# A helical minibinder against a spider MATH domain protein

The target was a MATH domain-containing protein from the orb-weaver family Araneidae, and the sequence used may represent just one domain of it. The site lay mainly across a set of beta strands, where exposed hydrophobic side chains were interspersed with serines and charged residues.

Target sequence: MAFIDSQPVVETIGENCHMVEFNFTVNNYRDISSLDFIREHRILCERFGTEWTVWILFQKTDSNEPVSCIVSISRTDDEEIKVMVSLSMLLHNVSTLACSDVLDVPATKTAKDWEFQKYIDPLLQSENSAILNDGNLDVKFCLTVFDCHE

The starting binder, 86 residues long: MSKKRRKELSEIYRKAFLEVLDEYIEENGLEPLSEEEKEKLFKIVNDASLEVAEKHDLSEKYHEMVAEAFALYVVSTYYEIKEKNQ

Co-folded model of the target and the binder:
């Protein structure tokens, strides 16, 4: 039976950014039918604060198909400014980023139902058993907010 | 994007990566990486940064900032892996 163990969020303050890492392990990865990681997190910084819901869904619709992974991000704070963020995903033992992107995210009052979704390449998930550690997938998902302090 | 522009951006990304790496080592009292390790990590950062640059019309300041974010993430993860393997 597949299940998720999550670790506390790790925050790192860069020169012009605030990085938040969501660390979790998908146990018994090959047994997945449908499993998700959901986390709400508030990023507090000098110029402004933002709030995010991160939803990462792992699903397999057919036993012969690779596991699909969908990353969804929504913004829930009431700040009136748009923000630029980067998102990336590392599988703990991997030498490449499974996901990397940059988003210009509108203020919630401008776009109340704004959501970003990205499908992660199945080839990184199903055909490379080197990404599994004893049948488990270690995931580090990173959301970085830019220009949030002086 | 032109080959000249990719080279210009890669020079920006290398500078950002090395600065982040040096600061991370100093702040955490870590051992330096070999040149081979540096090239390996830089390739990861550079490939990701170029991919973003190909997809998006970023203002100049954001090219460096994006590379710094990817660098910090890649560097910190690499050292975590090294620590666990000891």
């Amino acid at each position: 039976m597949a299940f998720i163990d999550s670790q506390p969020v790790v925050e790192t303050i860069g020169e012009n950014c605030h990085m938040v890492e969501f660390n979790f392990t998908v146990n018994n990865y090959r047994d997945i039918s449908s499993l998700d990681f959901i986390r709400e997190h508030r990023i507090l910084c000098e110029r402004f604060g933002t709030e995010w819901t991160v939803w990462i869904l792992f699903q397999k619709t057919d036993s012969n198909e690779p596991v699909s992974c969908i990353v969804s991000i929504s913004r829930t704070d009431d700040e009136e400014i748009k923000v630029m963020v980067s998102l990336s995903m590392l599988l703990h033992n991997v030498s490449t980023l499974a996901c990397s992107d940059v988003l210009d995210v509108p203020a919630t009052k401008t776009a109340k139902d704004w959501e970003f979704q990205k499908y992660i390449d199945p080839l990184l998930q199903s055909e490379n058993s080197a990404i599994l550690n004893d049948g488990n997938l270690d995931v580090k998902f990173c959301l970085t907010v830019f220009d949030c302090h002086e | 994007m032109s080959k000249k522009r990719r080279k210009e951006l890669s020079e920006i990304y290398r500078k950002a990566f090395l600065e982040v790496l040096d600061e991370y080592i100093e702040e955490n009292g870590l051992e330096p990486l070999s040149e081979e390790e540096k090239e390996k990590l830089f390739k990861i950062v550079n490939d990701a940064s170029l991919e973003v640059a190909e997809k998006h019309d970023l203002s100049e300041k954001y090219h460096e900032m994006v590379a710094e974010a990817f660098a910090l993430y890649v560097v910190s993860t690499y050292y975590e892996i090294k620590e666990k393997n000891q």

All structures and effects on binding described here were computed rather than measured.

In the starting model, the binder's second helix laid I44 and A48 against target L97, and V52 against target D101 and V102. The third helix supplied most of the interface, running from K61 and Y62 beside target D147, through F70 and Y73 around target S88, to E80 beside target K140.

## Helices 2 and 3 across the strands

The first mutant combined H to T at position 56, L to Y at position 72 and T to N at position 77, and was predicted to favor binding. In the binder's loop, H56 had hydrogen-bonded to target D101 and the V102 backbone, whereas threonine only grazed V102. Y72 covered target T12 and M19 as leucine had, and N77 kept the contact with target L90 while also reaching K140. The broader ring or the longer amide may have outweighed the lost bonds, but their contributions could not be separated. All three changes were carried forward as the working design.

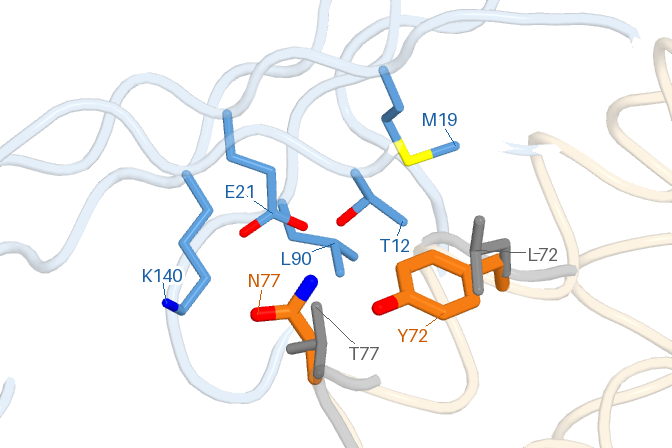
T to N at position 77 and L to Y at position 72, with old side chains in gray, new ones in orange, and target T12, M19, E21, L90 and K140 in blue. These views use one predicted model apiece and draw its polar contacts as dashes; the discussion ignores those that don't recur across predictions.

A mutant with A to N at position 48, K to R at position 61 and Y to Q at position 62 was expected to be far less able to bind. N48 gained a hydrogen bond to target S100, but both the K61 salt bridge and the Y62 hydrogen bond to target D147 disappeared. Arginine kept the charge without keeping the pairing. Releasing that aspartate was a plausible cause, and the changes were dropped.

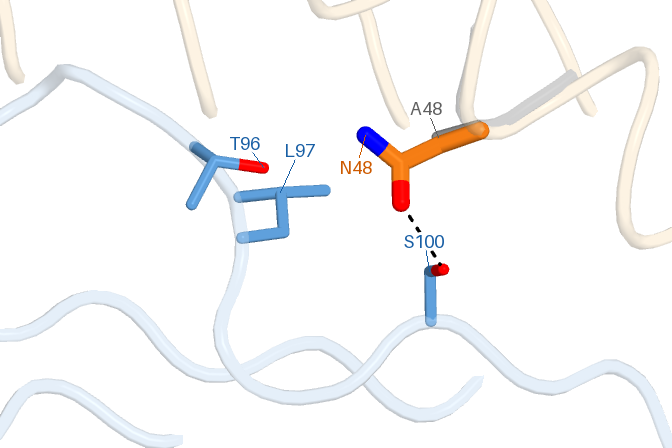
A to N at position 48, beside target T96, L97 and S100.

With A to L at position 48, K to P at position 61 and Y to K at position 73, the modelled interaction lost much of its strength against the working design. No reliable placement emerged, so there were no new contacts to read. Proline could not have kept the salt bridge to target D147, lysine would have brought a positive charge toward target K140, and leucine might have crowded target L97.

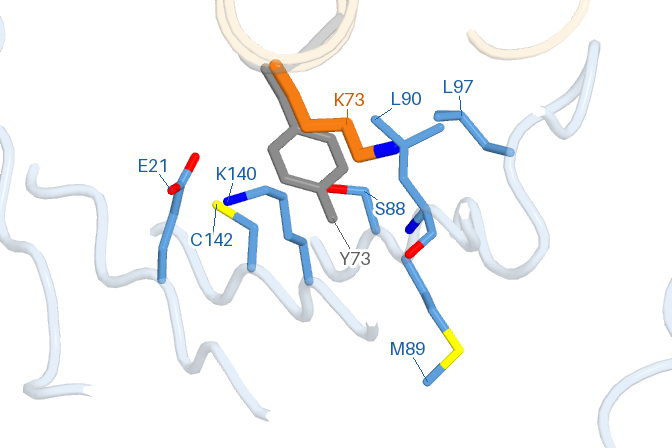
Y to K at position 73, overlaid on the earlier design's pose, among target E21, S88, L90 and K140.

Changing I to T at position 44, E to A at position 51 and V to Y at position 52 gave a large loss in predicted affinity. The binding geometry was again uncertain. I44 had rested on target S95 and L97 and V52 on target V102, while E51 hardly reached the surface. Shrinking one hydrophobic contact and enlarging the other may have unseated helix 2.

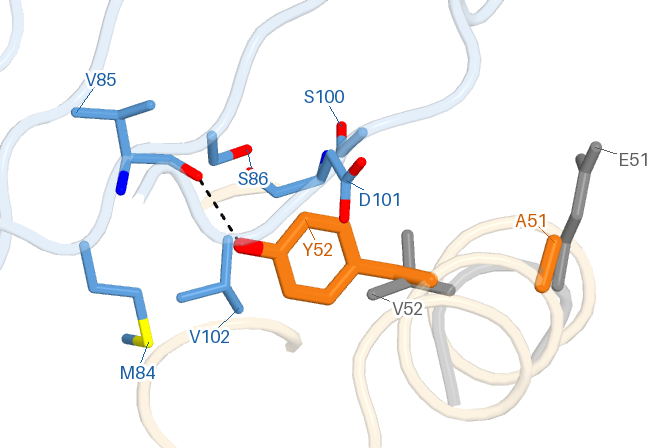
V to Y at position 52 and E to A at position 51, near target M84, S100, D101 and V102.

## Helix 3 and the surface around target S88 and L97

The mutant carrying Y to L at position 62, F to M at position 70 and I to D at position 81 was expected, if tested, to fall far behind the working design. Leucine still touched target M84 but had no hydroxyl for D147, and the binder's neighbouring K61 lost its salt bridge too. Methionine only skimmed target S88, L97 and S100, where the phenyl ring had packed. New contacts from D81 to target N93 and the V94 backbone apparently did not compensate.

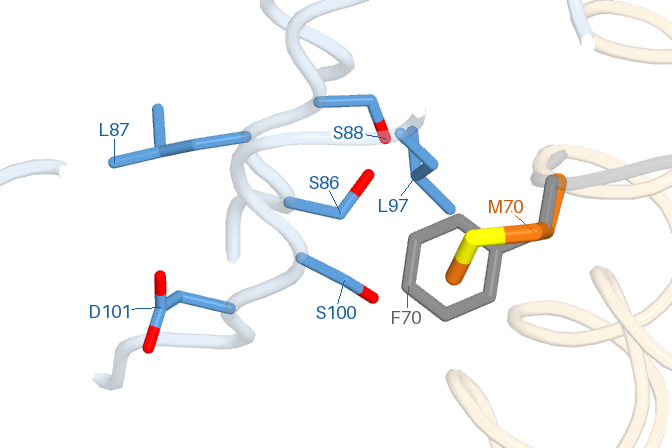
F to M at position 70, over target S86, S88, L97 and S100.

On its own, F to W at position 70 was predicted to disfavor binding strongly. Phenylalanine had fitted against target S88, L97 and S100, but with tryptophan the binder could not be placed with confidence. The likeliest reading was that the larger indole did not fit between helix and strands.

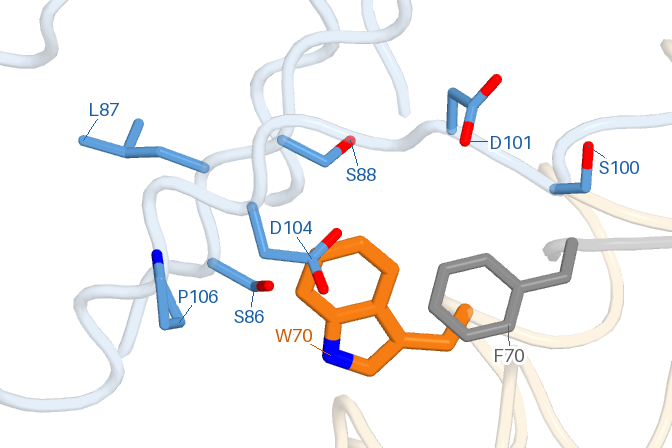
F to W at position 70, with target S86, S88, S100 and D101.

Y to F at position 72 left the binder less able to bind in the prediction. Both rings lay on target T12 and M19, and elsewhere binder M65 lost touch with target N16. The comparison suggested that the tyrosine hydroxyl was useful, although no hydrogen bond appeared to explain why.

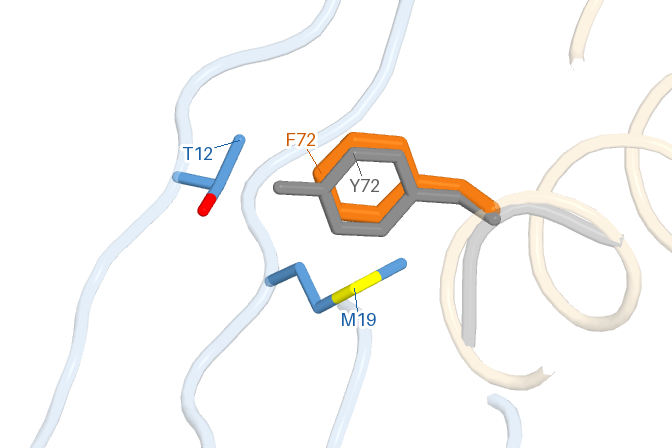
Y to F at position 72, against target T12 and M19.

After I to L at position 44, A to G at position 48 and E to Y at position 80, the computed interaction was far weaker than the working design's. There was no trustworthy complex to inspect. Tyrosine removed the charge that had paired with target K140, glycine could have loosened helix 2, and leucine altered the shape presented to target S95 and L97. Any of these might have contributed.

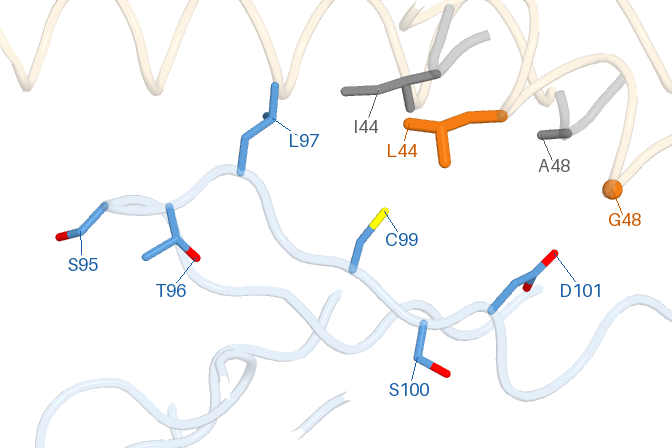
I to L at position 44 and A to G at position 48, along target S95, T96, L97 and S100.

Y to Q at position 73 produced a large gain in predicted affinity. Tyrosine had spread over target E21, S88, M89, L90, L97, K140 and C142, bonding to the backbone at L90 and K140. Glutamine touched less, yet kept the L90 packing and the K140 backbone bond, and added a hydrogen bond to target S88. Along the helix, binder Y62 picked up target F146, and binder A69 shifted from F146 to T144. A slimmer amide probably suited this partly polar spot and let the helix settle more comfortably. This mutant became the working design.

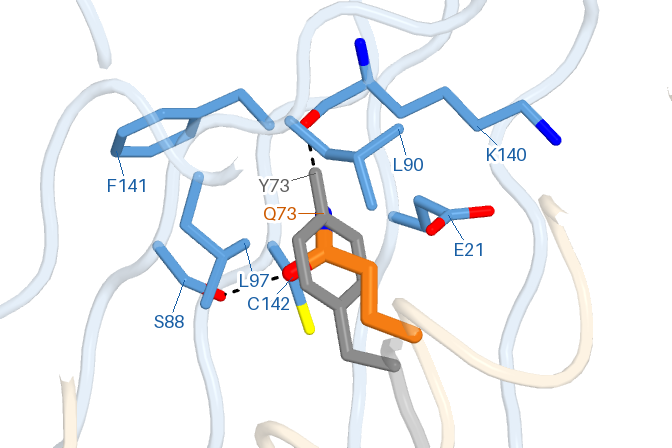
Y to Q at position 73, among target S88, L90, K140 and C142.

A mutant with K to Y at position 61, F to T at position 70 and K to R at position 84 was predicted to finish far behind that design. Y61 replaced the salt bridge to target D147 with a hydrogen bond and packing, and R84 bonded to target H92 just as lysine had. Threonine scarcely reached target L97 and S100. The missing ring was a natural suspect, though the lost charge pair could also have mattered.

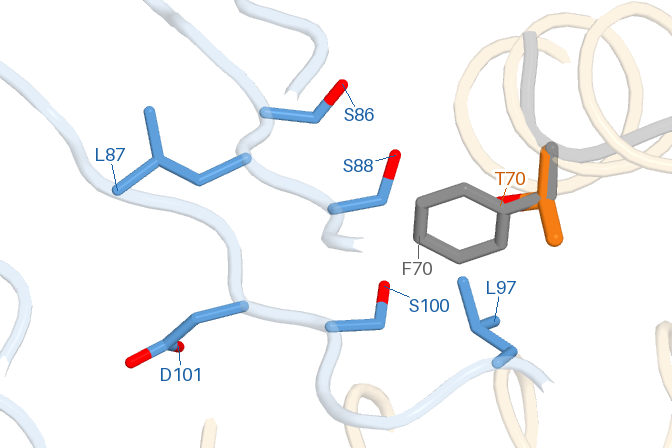
F to T at position 70, facing target S88, L97 and S100.

The single change of F to K at position 70 disfavored binding in the model. Lysine formed a hydrogen bond to target S88 but gave up the ring's packing on S88, L97 and S100. A polar bond seemed a poor exchange for covering this patch, and phenylalanine stayed.

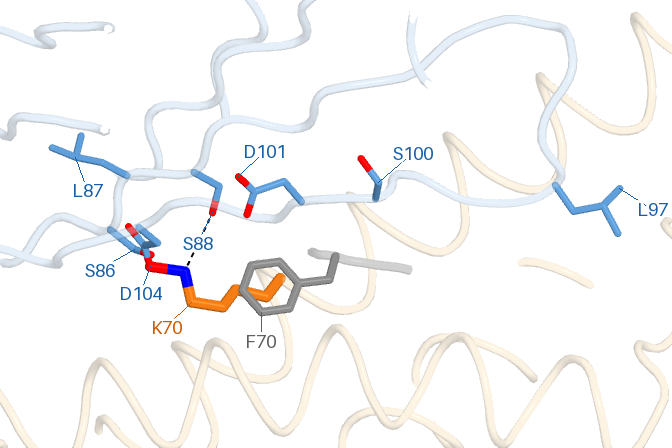
F to K at position 70, near target S86, S88, L97 and S100.

## The polar edges and the packing between them

N to S at position 77 was expected to leave the binder about as able to bind as before. In the working design, asparagine packed against target L90 and hydrogen-bonded to H92, S95 and K140, while serine merely touched K140. Binder I44 and I81 gained contacts with target V94, so either these compensated or the exposed hydrogen bonds were worth little over bonds to water. N77 was retained.

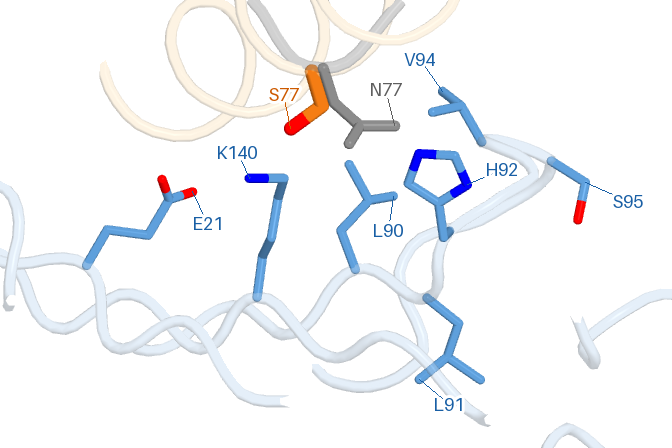
N to S at position 77, with target L90, H92, V94, S95 and K140.

With E to F at position 51, M to R at position 65 and E to Q at position 80, the predicted interaction weakened sharply. R65 kept methionine's contacts with target N16 and F146 and added a salt bridge to D147. However, Q80 reduced the salt bridge with target K140 to a hydrogen bond, binder K55 lost its pairing with target D101, and F51 found almost nothing to lie against. Those costs may have exceeded any benefit of the new pair.

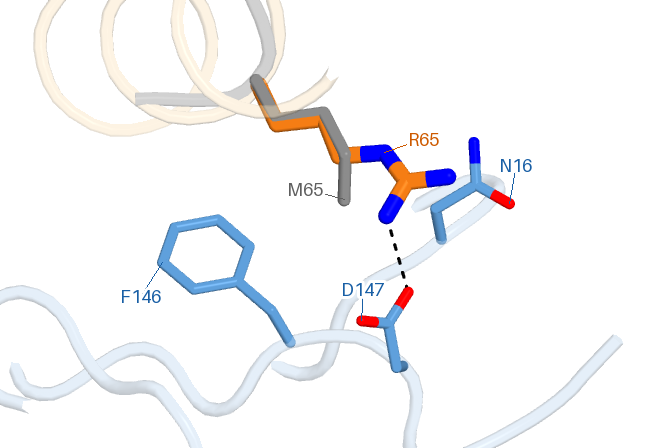
M to R at position 65, beside target N16, F146 and D147.

Changing K to D at position 55, K to E at position 61 and N to Q at position 77 brought a loss of predicted affinity. The charge reversals broke the salt bridges to target D101 and D147, and left E61 near a like charge in D147. Q77 still met target L90 and K140 but made no hydrogen bonds. Since serine had shed those bonds without clear cost, the reversals were the likelier cause.

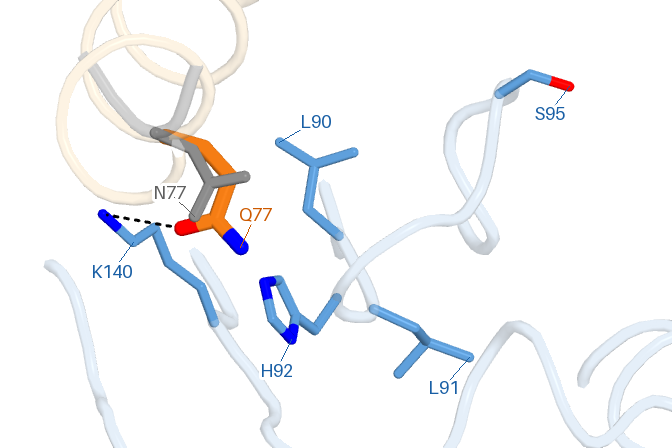
N to Q at position 77, near target L90, H92, S95 and K140.

The combination of A to I at position 48, Y to W at position 72 and Q to H at position 73 was expected to trail the working design by a wide margin. I48 pressed on target L97, W72 extended to target C142, and H73 hydrogen-bonded to target E21 and S88 while covering much of the former tyrosine's footprint. These richer contacts did not explain the result, though binder V52 lost target D101, hinting that the added bulk displaced the helices.

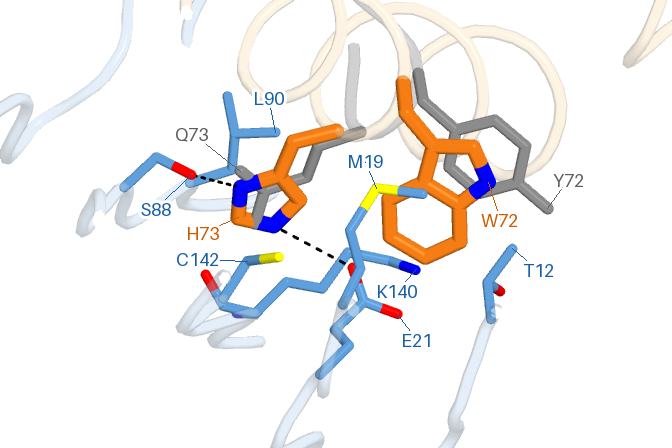
Q to H at position 73 and Y to W at position 72, with target T12, M19, E21, S88, L90 and C142.

V to F at position 52 was computed to disfavor binding heavily. Phenylalanine touched the same target residues as valine, namely S100, D101 and V102. With no new partner for the extra volume, the ring probably crowded a space that valine already filled.

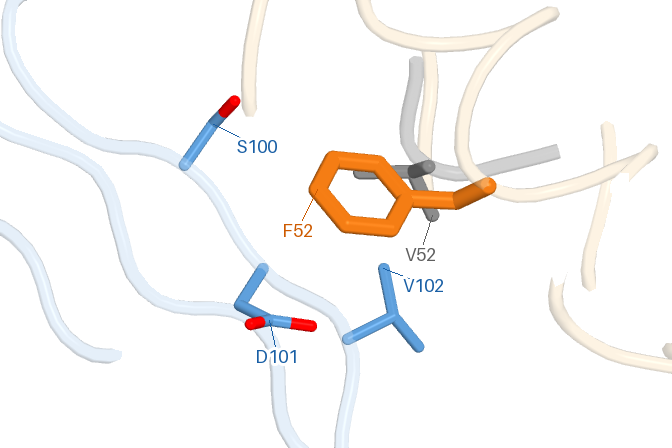
V to F at position 52, against target S100, D101 and V102.

## The interface as a whole

The best design was the one formed by Y to Q at position 73, on top of H to T at position 56, L to Y at position 72 and T to N at position 77. It was predicted to bind far better than the starting binder, with a confidently modelled interface.

Final sequence: MSKKRRKELSEIYRKAFLEVLDEYIEENGLEPLSEEEKEKLFKIVNDASLEVAEKTDLSEKYHEMVAEAFAYQVVSNYYEIKEKNQ

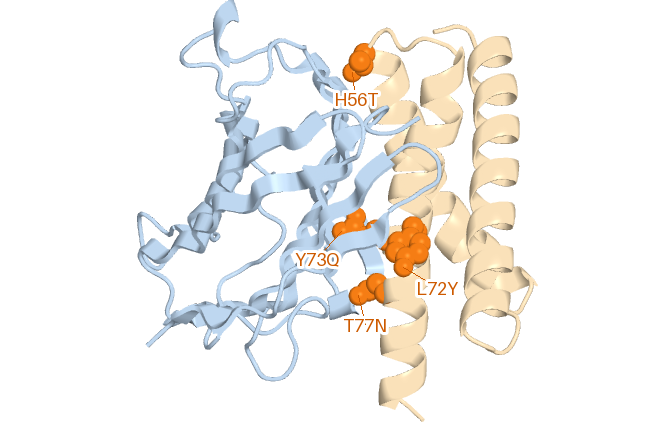
The final complex, with the target in pale blue, the binder in pale orange and side chains that differ from the start as orange spheres.

For this target, the predictions favored a helix lying along the strands with closely sized side chains. The clearest preferences were phenylalanine at binder position 70 over target S88, L97 and S100, glutamine at 73 bonding to target S88 and the K140 backbone, tyrosine over phenylalanine at 72 on target T12 and M19, and a compact valine at 52 against target V102. Position 77 accepted either asparagine or serine.

Less directly, since the evidence came from combined changes, they favored keeping binder I44 and a small A48 near target L97, along with the complementary edges: K55 for target D101, K61 and Y62 for target D147, and E80 for target K140. They argued against extra bulk at 52 or 70, giving up the ring at 70, and removing or reversing those edge charges. Touching more of the target was not in itself a sign of better predicted binding.